A binder for this site on bud emergence protein 1, from Saccharomycetales yeasts, faced a mixed chemical problem. Aromatic and aliphatic side chains, which favor close packing, lay beside acidic groups and exposed backbone, which need well-aimed hydrogen bonds in exchange for the water they lose.

The target sequence was: GPLGSLYAIVLYDFKAEKADELTTYVGENLFICAHHNCEWFIAKPIGRLGGPGLVPVGFVSIIDIATGYATGNDVIEDIKSVNLPTVQEWKSNIARYKASNISLGSVE

The starting binder, a nanobody, was: QVQLQESGGGLVQAGGSLRLSCAASGSDVSSNAMGWYRQAPGKQREFVAISWPSGINYAGSVKGRFTISRDNAKNTVYLQMNSLEPEDTAVYYCNVKINNLLYWGQGTQVTVSA

Predicted complex (target, then binder):
Amino acid sequence: GPLGSLYAIVLYDFKAEKADELTTYVGENLFICAHHNCEWFIAKPIGRLGGPGLVPVGFVSIIDIATGYATGNDVIEDIKSVNLPTVQEWKSNIARYKASNISLGSVE
Amino acid sequence: QVQLQESGGGLVQAGGSLRLSCAASGSDVSSNAMGWYRQAPGKQREFVAISWPSGINYAGSVKGRFTISRDNAKNTVYLQMNSLEPEDTAVYYCNVKINNLLYWGQGTQVTVSA
């Protein structure tokens, strides 16, 4: 199925310690692009430059955009509700898109 | 339904130490992120520290002085506060994230005198 995304708010400050992690601060809004083992999200900040990068699942709350409140669901339920890709699926989709564009561009 | 009870607050002189405790009841929280926030008079509640199964993090203003730890057998998280400064004066709140919701304790007052 099509790749989905989630919207989240940061609950705890997270300081990146590795190059693939995203430093985030309490109160920031994030787009959630992918998950890894239900432990990490790939996220992009909303309202500033940065990411994408890894943020711990336990540091954010998934927000229902229609209500503005936390969903109250188990994180697995939220992931399934939008068919949020795994990190590997997300990377593969981006790689195929870029490769496809390169191929099409060579036709000129 | 989870309930959180903080304890260990009090009055201490600058340079001193305190250890806060937050005991959880009504749910086993050993696999959940648990943390500490604080709120000084007239200010917004601010992040202090977090413990989760894969790690620990701190606000910049307390790093090196505060240490969060957890005793899962007692369903309790701790905050060891050393080298306290008057700017650390606040009500300290424990919280836990369960099913995408954040649950709060009632808080414990910490007052640091010059």
């Amino acid at each position: 199925g099509p790749l989905g995304s989630l919207y989240a708010i940061v609950l705890y400050d997270f300081k990146a310690e590795k190059a693939d992690e995203l430093t985030t601060y309490v109160g920031e809004n994030l787009f959630i692009c992918a998950h890894h083992n239900c432990e990490w999200f790939i996220a992009k900040p909303i309202g500033r430059l940065g990411g994408p990068g890894l943020v711990p699942v336990g540091f954010v709350s998934i927000i229902d955009i229609a209500t503005g409140y936390a969903t109250g669901n188990d994180v697995i339920e939220d992931i399934k509700s939008v068919n949020l890709p795994t990190v590997q699926e997300w990377k593969s989709n981006i790689a195929r898109y870029k490769a496809s564009n390169i191929s099409l561009g060579s036709v000129e | 339904q989870v309930q959180l009870q903080e304890s260990g607050g009090g009055l201490v002189q600058a340079g001193g130490s305190l250890r806060l405790s937050c005991a959880a009841s009504g749910s086993d929280v050993s696999s959940n992120a648990m943390g500490w926030y604080r709120q000084a008079p007239g200010k917004q509640r601010e992040f202090v520290a977090i413990s989760w199964p894969s790690g620990i993090n701190y606000a910049g203003s307390v790093k090196g002085r505060f240490t969060i730890s957890r005793d899962n057998a007692k369903n309790t998280v701790y905050l060891q506060m050393n080298s306290l400064e008057p700017e650390d004066t606040a009500v300290y709140y424990c919280n836990v994230k369960i099913n995408n919701l954040l649950y709060w304790g009632q808080g414990t007052q910490v007052t640091v005198s010059a």

All structures and changes in binding described here were computed, and none was measured. Residues were numbered sequentially along each chain, without an antibody numbering scheme. Each step made one swap in the parent, meaning the best design up to that point.

Step 1 was p.Lys97Ile, in the binder's CDR3 loop. The lysine lay against target Leu11 and Gly58 and hydrogen-bonded to the backbone of Val57 and Val60. The predicted consequence was that binding worsened. The variant could not be placed reliably on the target. Isoleucine is shorter and has no amino group, so it presumably left those backbone carbonyls without a partner. The parent was kept.

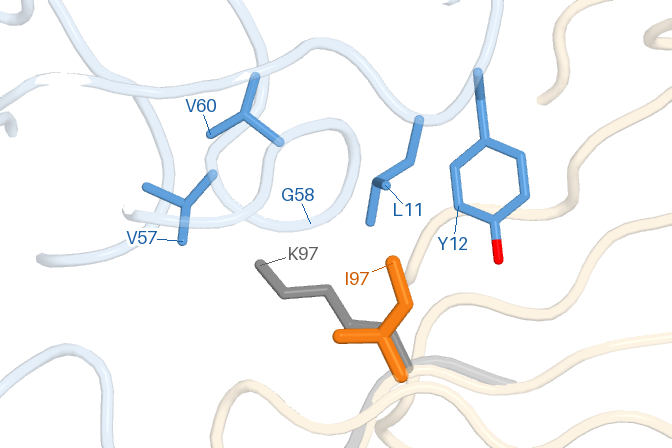
The p.Lys97Ile variant is laid onto the parent's pose near target Leu11, Val57, Gly58 and Val60, with the old side chain gray, the new one orange and target residues blue. In every panel, a dashed line is a polar contact in that particular model; some don't hold up in repeat predictions, and the text doesn't count them.

Step 2, p.Leu101Gln, changed a CDR3 leucine that rested on target Gly72. The variant was predicted to be about as good a binder as the parent. Glutamine only grazed target Ala70, Thr71 and Gly72, so its amide apparently found nothing to hold. The swap was not carried forward.

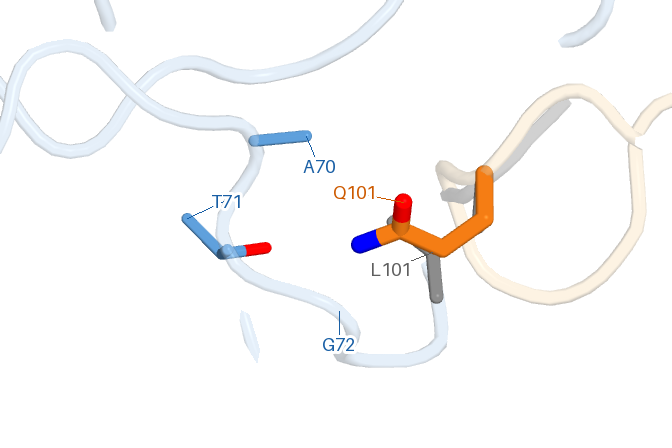
The p.Leu101Gln swap is shown beside target Ala70, Thr71 and Gly72.

Step 3 was p.Asn99Ser, at a CDR3 position that merely brushed target Gly72, Asn73 and Asp74. Here the prediction was that the variant bound better. Serine sat against Asp74 and hydrogen-bonded to it, although binder Leu101 lost its packing on Gly72. A small hydroxyl donor probably met the carboxylate more easily than the longer amide had. This variant became the parent.

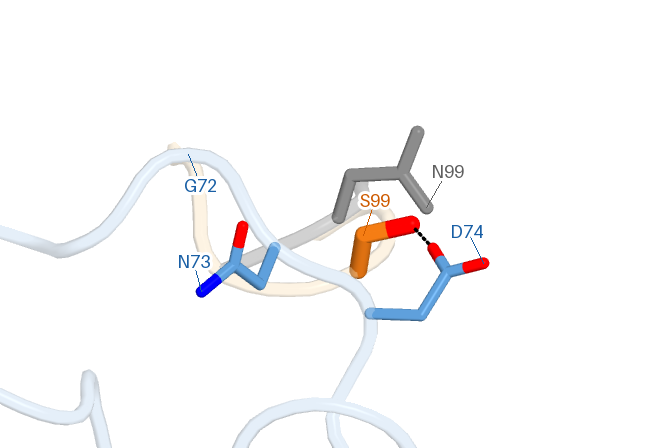
The p.Asn99Ser swap is shown with target Gly72, Asn73 and Asp74.

Step 4, p.Trp52Tyr, moved to CDR2, where the tryptophan leaned on target Phe14 and Phe59. With tyrosine built in, the target was expected to find the binder a far looser partner. No dependable model of the complex emerged. A single ring likely covered less of this aromatic patch than the broad indole did, and tryptophan stayed.

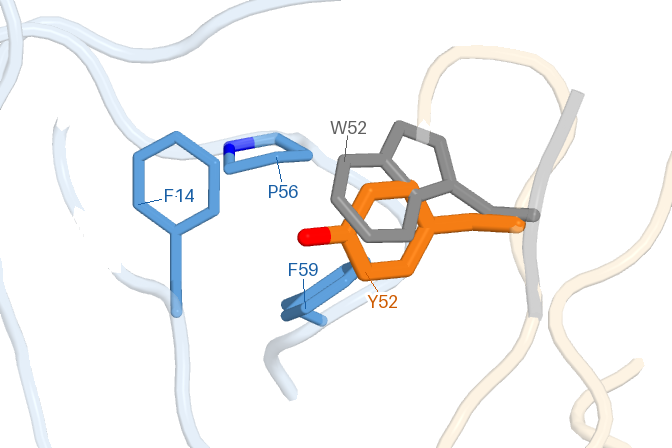
The p.Trp52Tyr variant is overlaid on the parent's pose near target Phe14, Pro56 and Phe59.

Step 5 returned to p.Leu101Gln, now with Ser99 in the binder and the leucine making only faint contact with target Ala70 and Thr71. This time, predicted binding improved. Glutamine hydrogen-bonded to the backbone of Thr71, while binder Asn100 gave up a backbone hydrogen bond to target Ser61. The earlier serine swap may have shifted the loop, leaving little leucine packing to lose and bringing a polar partner within reach. A swap that had been neutral in one background was thus worth revisiting in another, and Gln101 joined the parent.

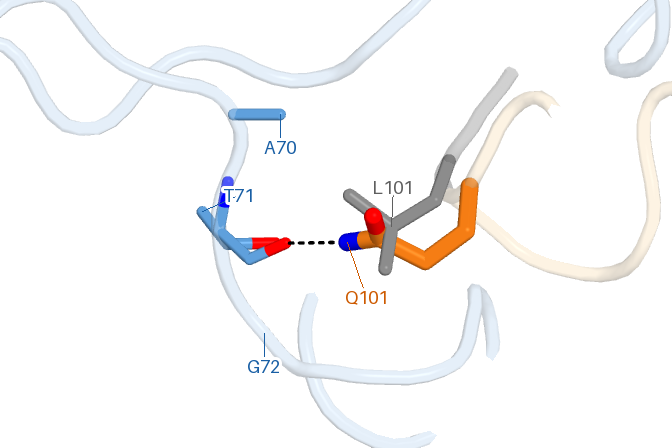
The p.Leu101Gln swap is drawn against target Ala70, Thr71 and Gly72.

Step 6, p.Asn57Ser, shortened a CDR2 residue that hydrogen-bonded to the backbone of target Asp13. The variant was computed to be a worse binder than the parent. Serine kept a bond to that backbone and added packing on target Phe59, so the contacts did not explain the decline. Asparagine was retained.

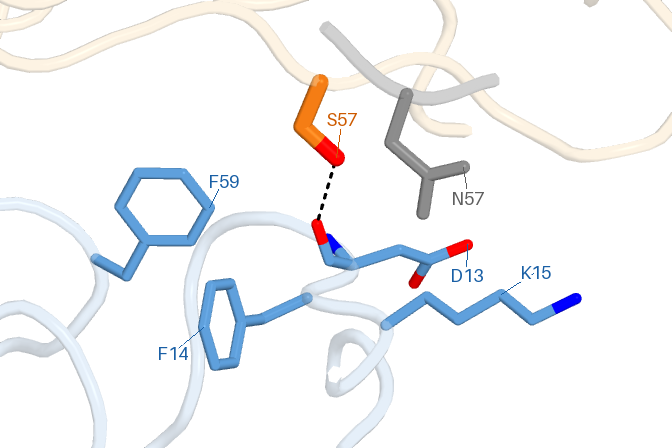
The p.Asn57Ser swap is shown among target Asp13, Phe14, Lys15 and Phe59.

Step 7 tried p.Trp52Tyr in the current parent, whose tryptophan touched target Phe14, Pro56 and Phe59. The calculation said that it bound far worse. Again the binder's position was uncertain. The changes in CDR3 had apparently done nothing to ease the need for a large ring system here, and the swap was dropped.

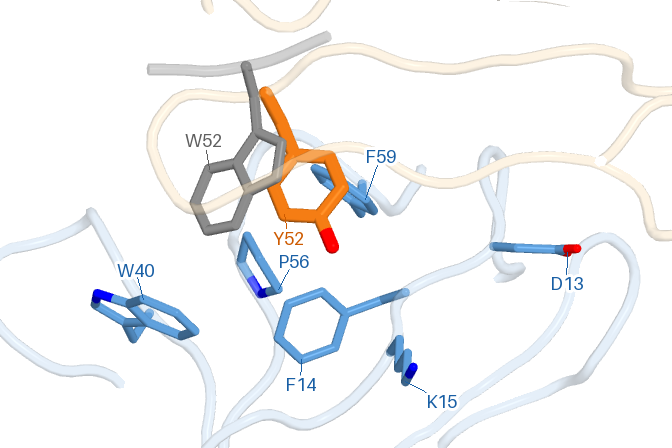
The p.Trp52Tyr variant is superposed on the parent's pose near target Phe14, Trp40, Pro56 and Phe59.

Step 8 was p.Ile50Met, at a CDR2 residue nestled against target Tyr12 and Phe59. Given methionine, the binder was predicted to be a much looser partner for the target. The new side chain touched the same rings. Elsewhere, binder Trp52 lost contact with target Phe14 and binder Ser99 with Asp74, while binder Asn100 regained its backbone bond to Ser61. Flexible methionine may have braced the rings less well than compact, beta-branched isoleucine, though the contacts alone hardly accounted for so large a drop. The parent stood.

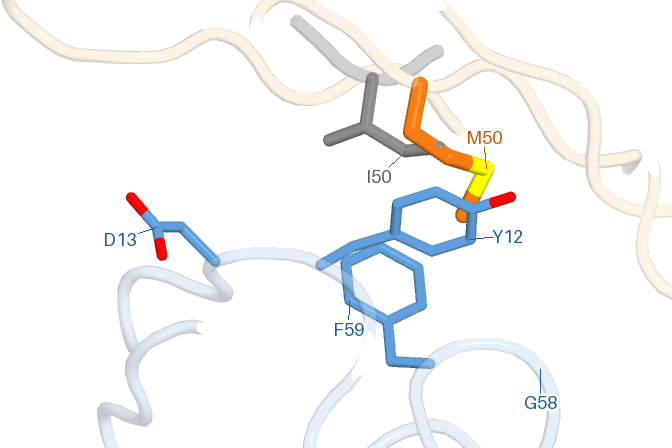
The p.Ile50Met swap is shown with target Tyr12, Asp13, Gly58 and Phe59.

Step 9, p.Asn100Tyr, altered a well-connected CDR3 residue. The asparagine lay on target Ser61 and Ile62 and hydrogen-bonded to the Ile62 backbone and to both the backbone and side chain of Thr71. Predicted binding worsened sharply, and no trustworthy pose was found. A small amide can donate and accept hydrogen bonds at close range, which a bulky phenol probably could not reproduce. The swap was set aside.

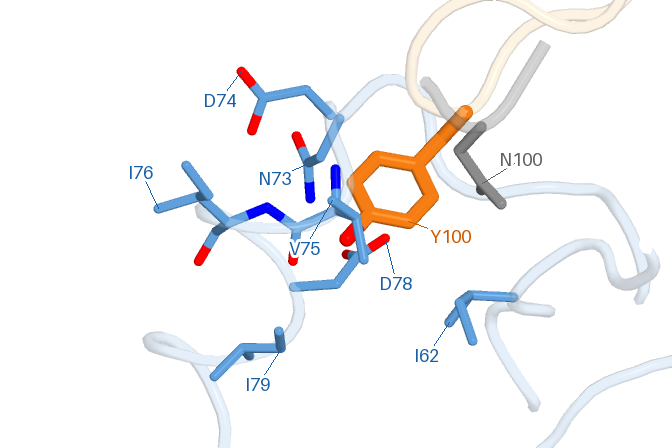
The p.Asn100Tyr variant is laid onto the parent's pose near target Ile62, Asn73, Val75 and Asp78.

Step 10 was p.Leu102Tyr, at a CDR3 leucine that packed against target Leu11. The variant was predicted to be a far worse binder than the parent. Its placement on the target was unresolved. The longer, rigid ring may have been too large for a spot where one leucine fitted against another, and Leu102 remained.

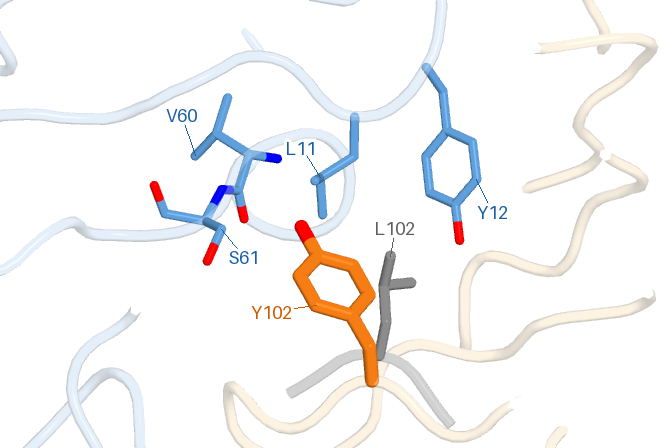
The p.Leu102Tyr variant is overlaid on the parent's pose beside target Leu11, Tyr12, Val60 and Ser61.

Step 11, p.Asn100His, put an imidazole in place of the binder amide that engaged target Ser61, Ile62 and Thr71. In the model, this variant bound far worse and had no convincing pose. Histidine can also donate and accept hydrogen bonds, so the result suggested that size and geometry mattered as well as polarity. The parent was unchanged.

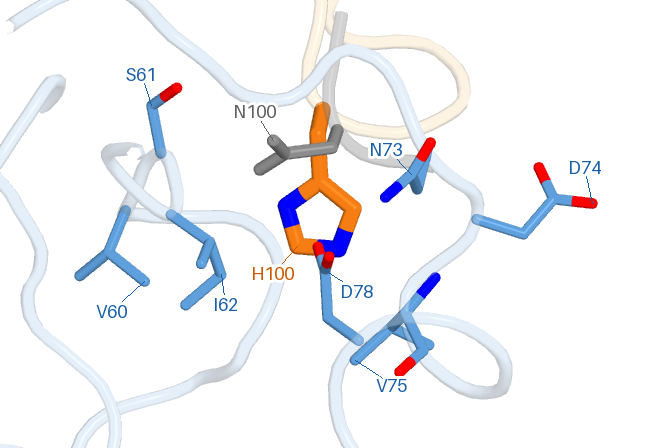
The p.Asn100His swap is shown near target Ser61, Ile62, Asn73 and Asp78.

Step 12, p.Ile50Leu, exchanged the binder isoleucine on target Tyr12 and Phe59 for its isomer. The target was expected to find this a far looser partner, and the complex could not be modelled with confidence. Leucine has nearly the same volume and hydrophobicity but branches one carbon farther out. Together with the methionine result, this pointed to a need for isoleucine's particular shape, which was kept.

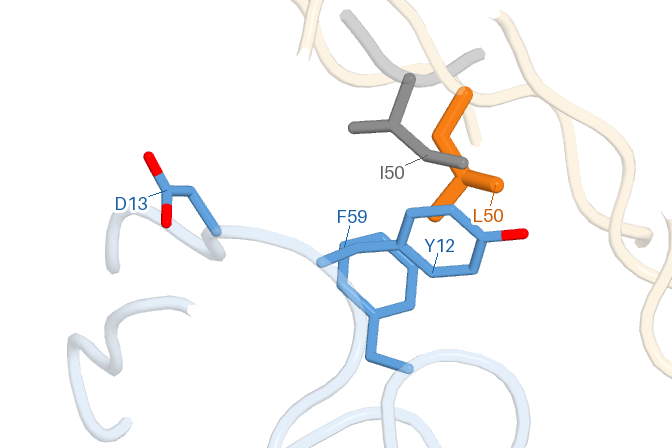
The p.Ile50Leu swap is shown beside target Tyr12, Asp13 and Phe59.

Step 13 was p.Asn100Arg, again at the binder asparagine held by target Ser61, Ile62 and Thr71. The computed consequence was a steep loss of binding, with no settled position for the binder. Target Asp74 and Asp78 were nearby, but any attraction to them apparently failed to make up for the lost fit. Like tyrosine and histidine, arginine was probably too large, and it was discarded.

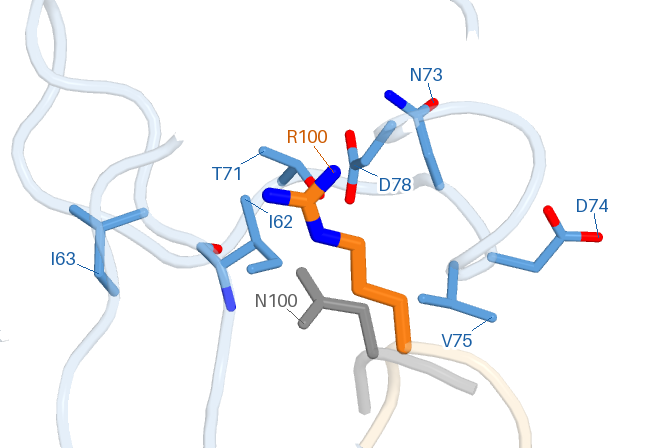
The p.Asn100Arg variant is superposed on the parent's pose near target Ile62, Thr71, Asp74 and Asp78.

Step 14, p.Ser99Thr, added a methyl group to the CDR3 serine, which in this parent rested against target Asp74. The variant was predicted to bind about as well as the parent. Threonine touched both Asn73 and Asp74, and binder Asn100 recovered its backbone bond to target Ser61, without a net benefit. The position seemed to accept either small hydroxyl residue, and serine stayed.

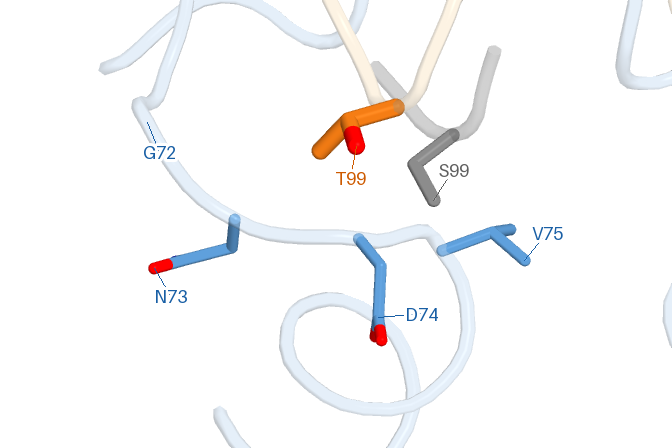
The p.Ser99Thr swap is shown with target Gly72, Asn73, Asp74 and Val75.

Step 15 was p.Gly55Lys, at a CDR2 glycine with no lasting contact with the target. The prediction was that this variant bound far better. Lysine lay across target Trp40, Pro56 and Phe59. Binder Trp52 gained contacts with target Glu39 and Val57 while leaving Phe14, and binder Ala33 met Gly58. In CDR3, Ser99 lost its packing on target Asp74, and Asn100 its bond to the Thr71 backbone. Lysine's long hydrocarbon stem probably covered ring surfaces that glycine had left bare. Its charge may also have suited the aromatic rings and nearby Glu39, although no salt bridge appeared. This variant became the parent.

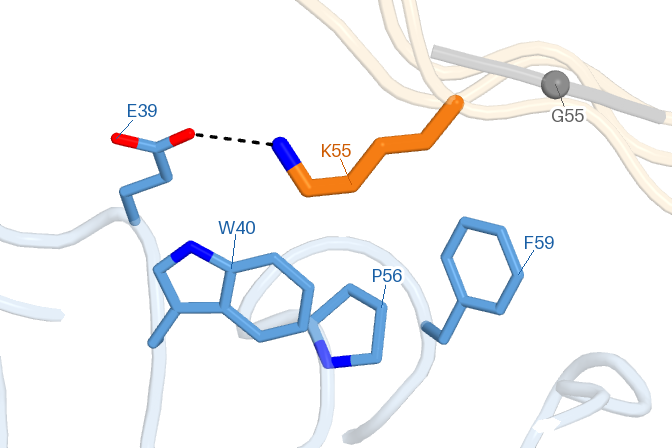
The p.Gly55Lys swap is shown among target Glu39, Trp40, Pro56 and Phe59.

Step 16, p.Lys97Trp, replaced the CDR3 lysine that still packed on target Leu11 and Gly58 and bonded to the Val57 and Val60 backbone. With tryptophan there, the binder was predicted to be a much looser partner, and its pose was unreliable. Neither this large ring nor the earlier isoleucine could supply a slender chain with an amino tip, which was likely what the site required. The parent was retained.

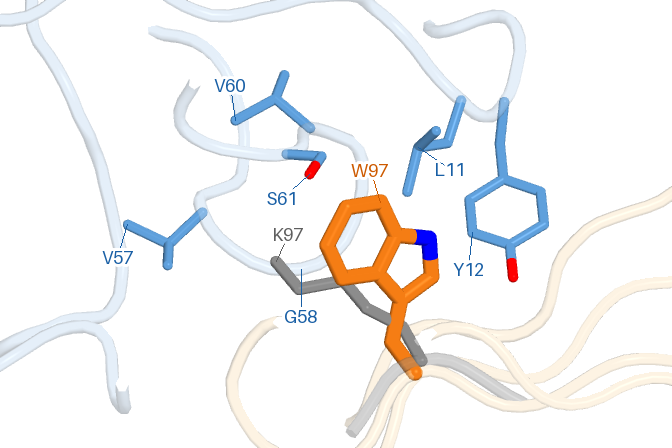
The p.Lys97Trp variant is laid onto the parent's pose near target Leu11, Val57, Gly58 and Val60.

The best design overall carried p.Gly55Lys, p.Asn99Ser and p.Leu101Gln. It was predicted to bind far better than the starting nanobody, and its interface was modelled with confidence.

Its sequence was: QVQLQESGGGLVQAGGSLRLSCAASGSDVSSNAMGWYRQAPGKQREFVAISWPSKINYAGSVKGRFTISRDNAKNTVYLQMNSLEPEDTAVYYCNVKISNQLYWGQGTQVTVSA

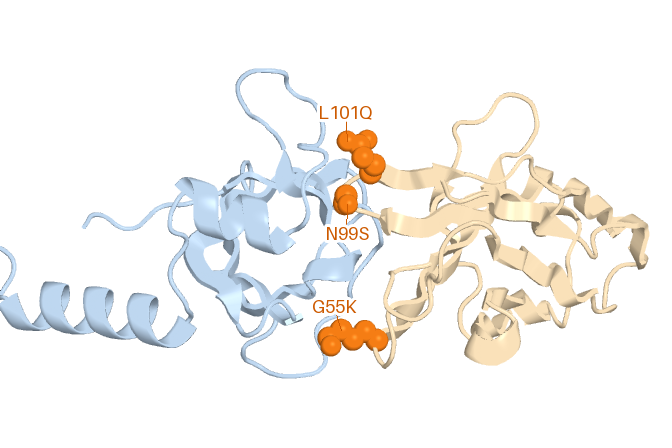
The whole final complex is shown with the target pale blue, the binder pale orange and the side chains that differ from the start as orange spheres.

For this target, the predictions favored close-fitting side chains on the ring-rich surface: binder Ile50 against target Tyr12 and Phe59, a broad Trp52 over Pro56 and Phe59, and a long Lys55 reaching Trp40. Binder Leu102 suited target Leu11. Binder Tyr37, Phe47 and Asn95 also engaged target Tyr12, but were never varied.

The favored polar anchors were binder Lys97, reaching the target backbone at Val57 and Val60, and Asn100, which in the final model hydrogen-bonded to target Ser61, Ile62, Thr71, Asn73 and Asp78. Asparagine was preferred to serine at binder position 57, beside target Asp13. Position 99 favored a small hydroxyl near target Asp74. Once Ser99 was present, position 101 favored glutamine, whose backbone partner in the final model was target Ala70.

The predictions argued against hydrophobic replacements for the binder's Lys97, larger residues at 100, tyrosine at 52 or 102, and even seemingly conservative swaps at 50. They favored preserving those anchors and adding contacts from positions that had touched the target lightly or not at all.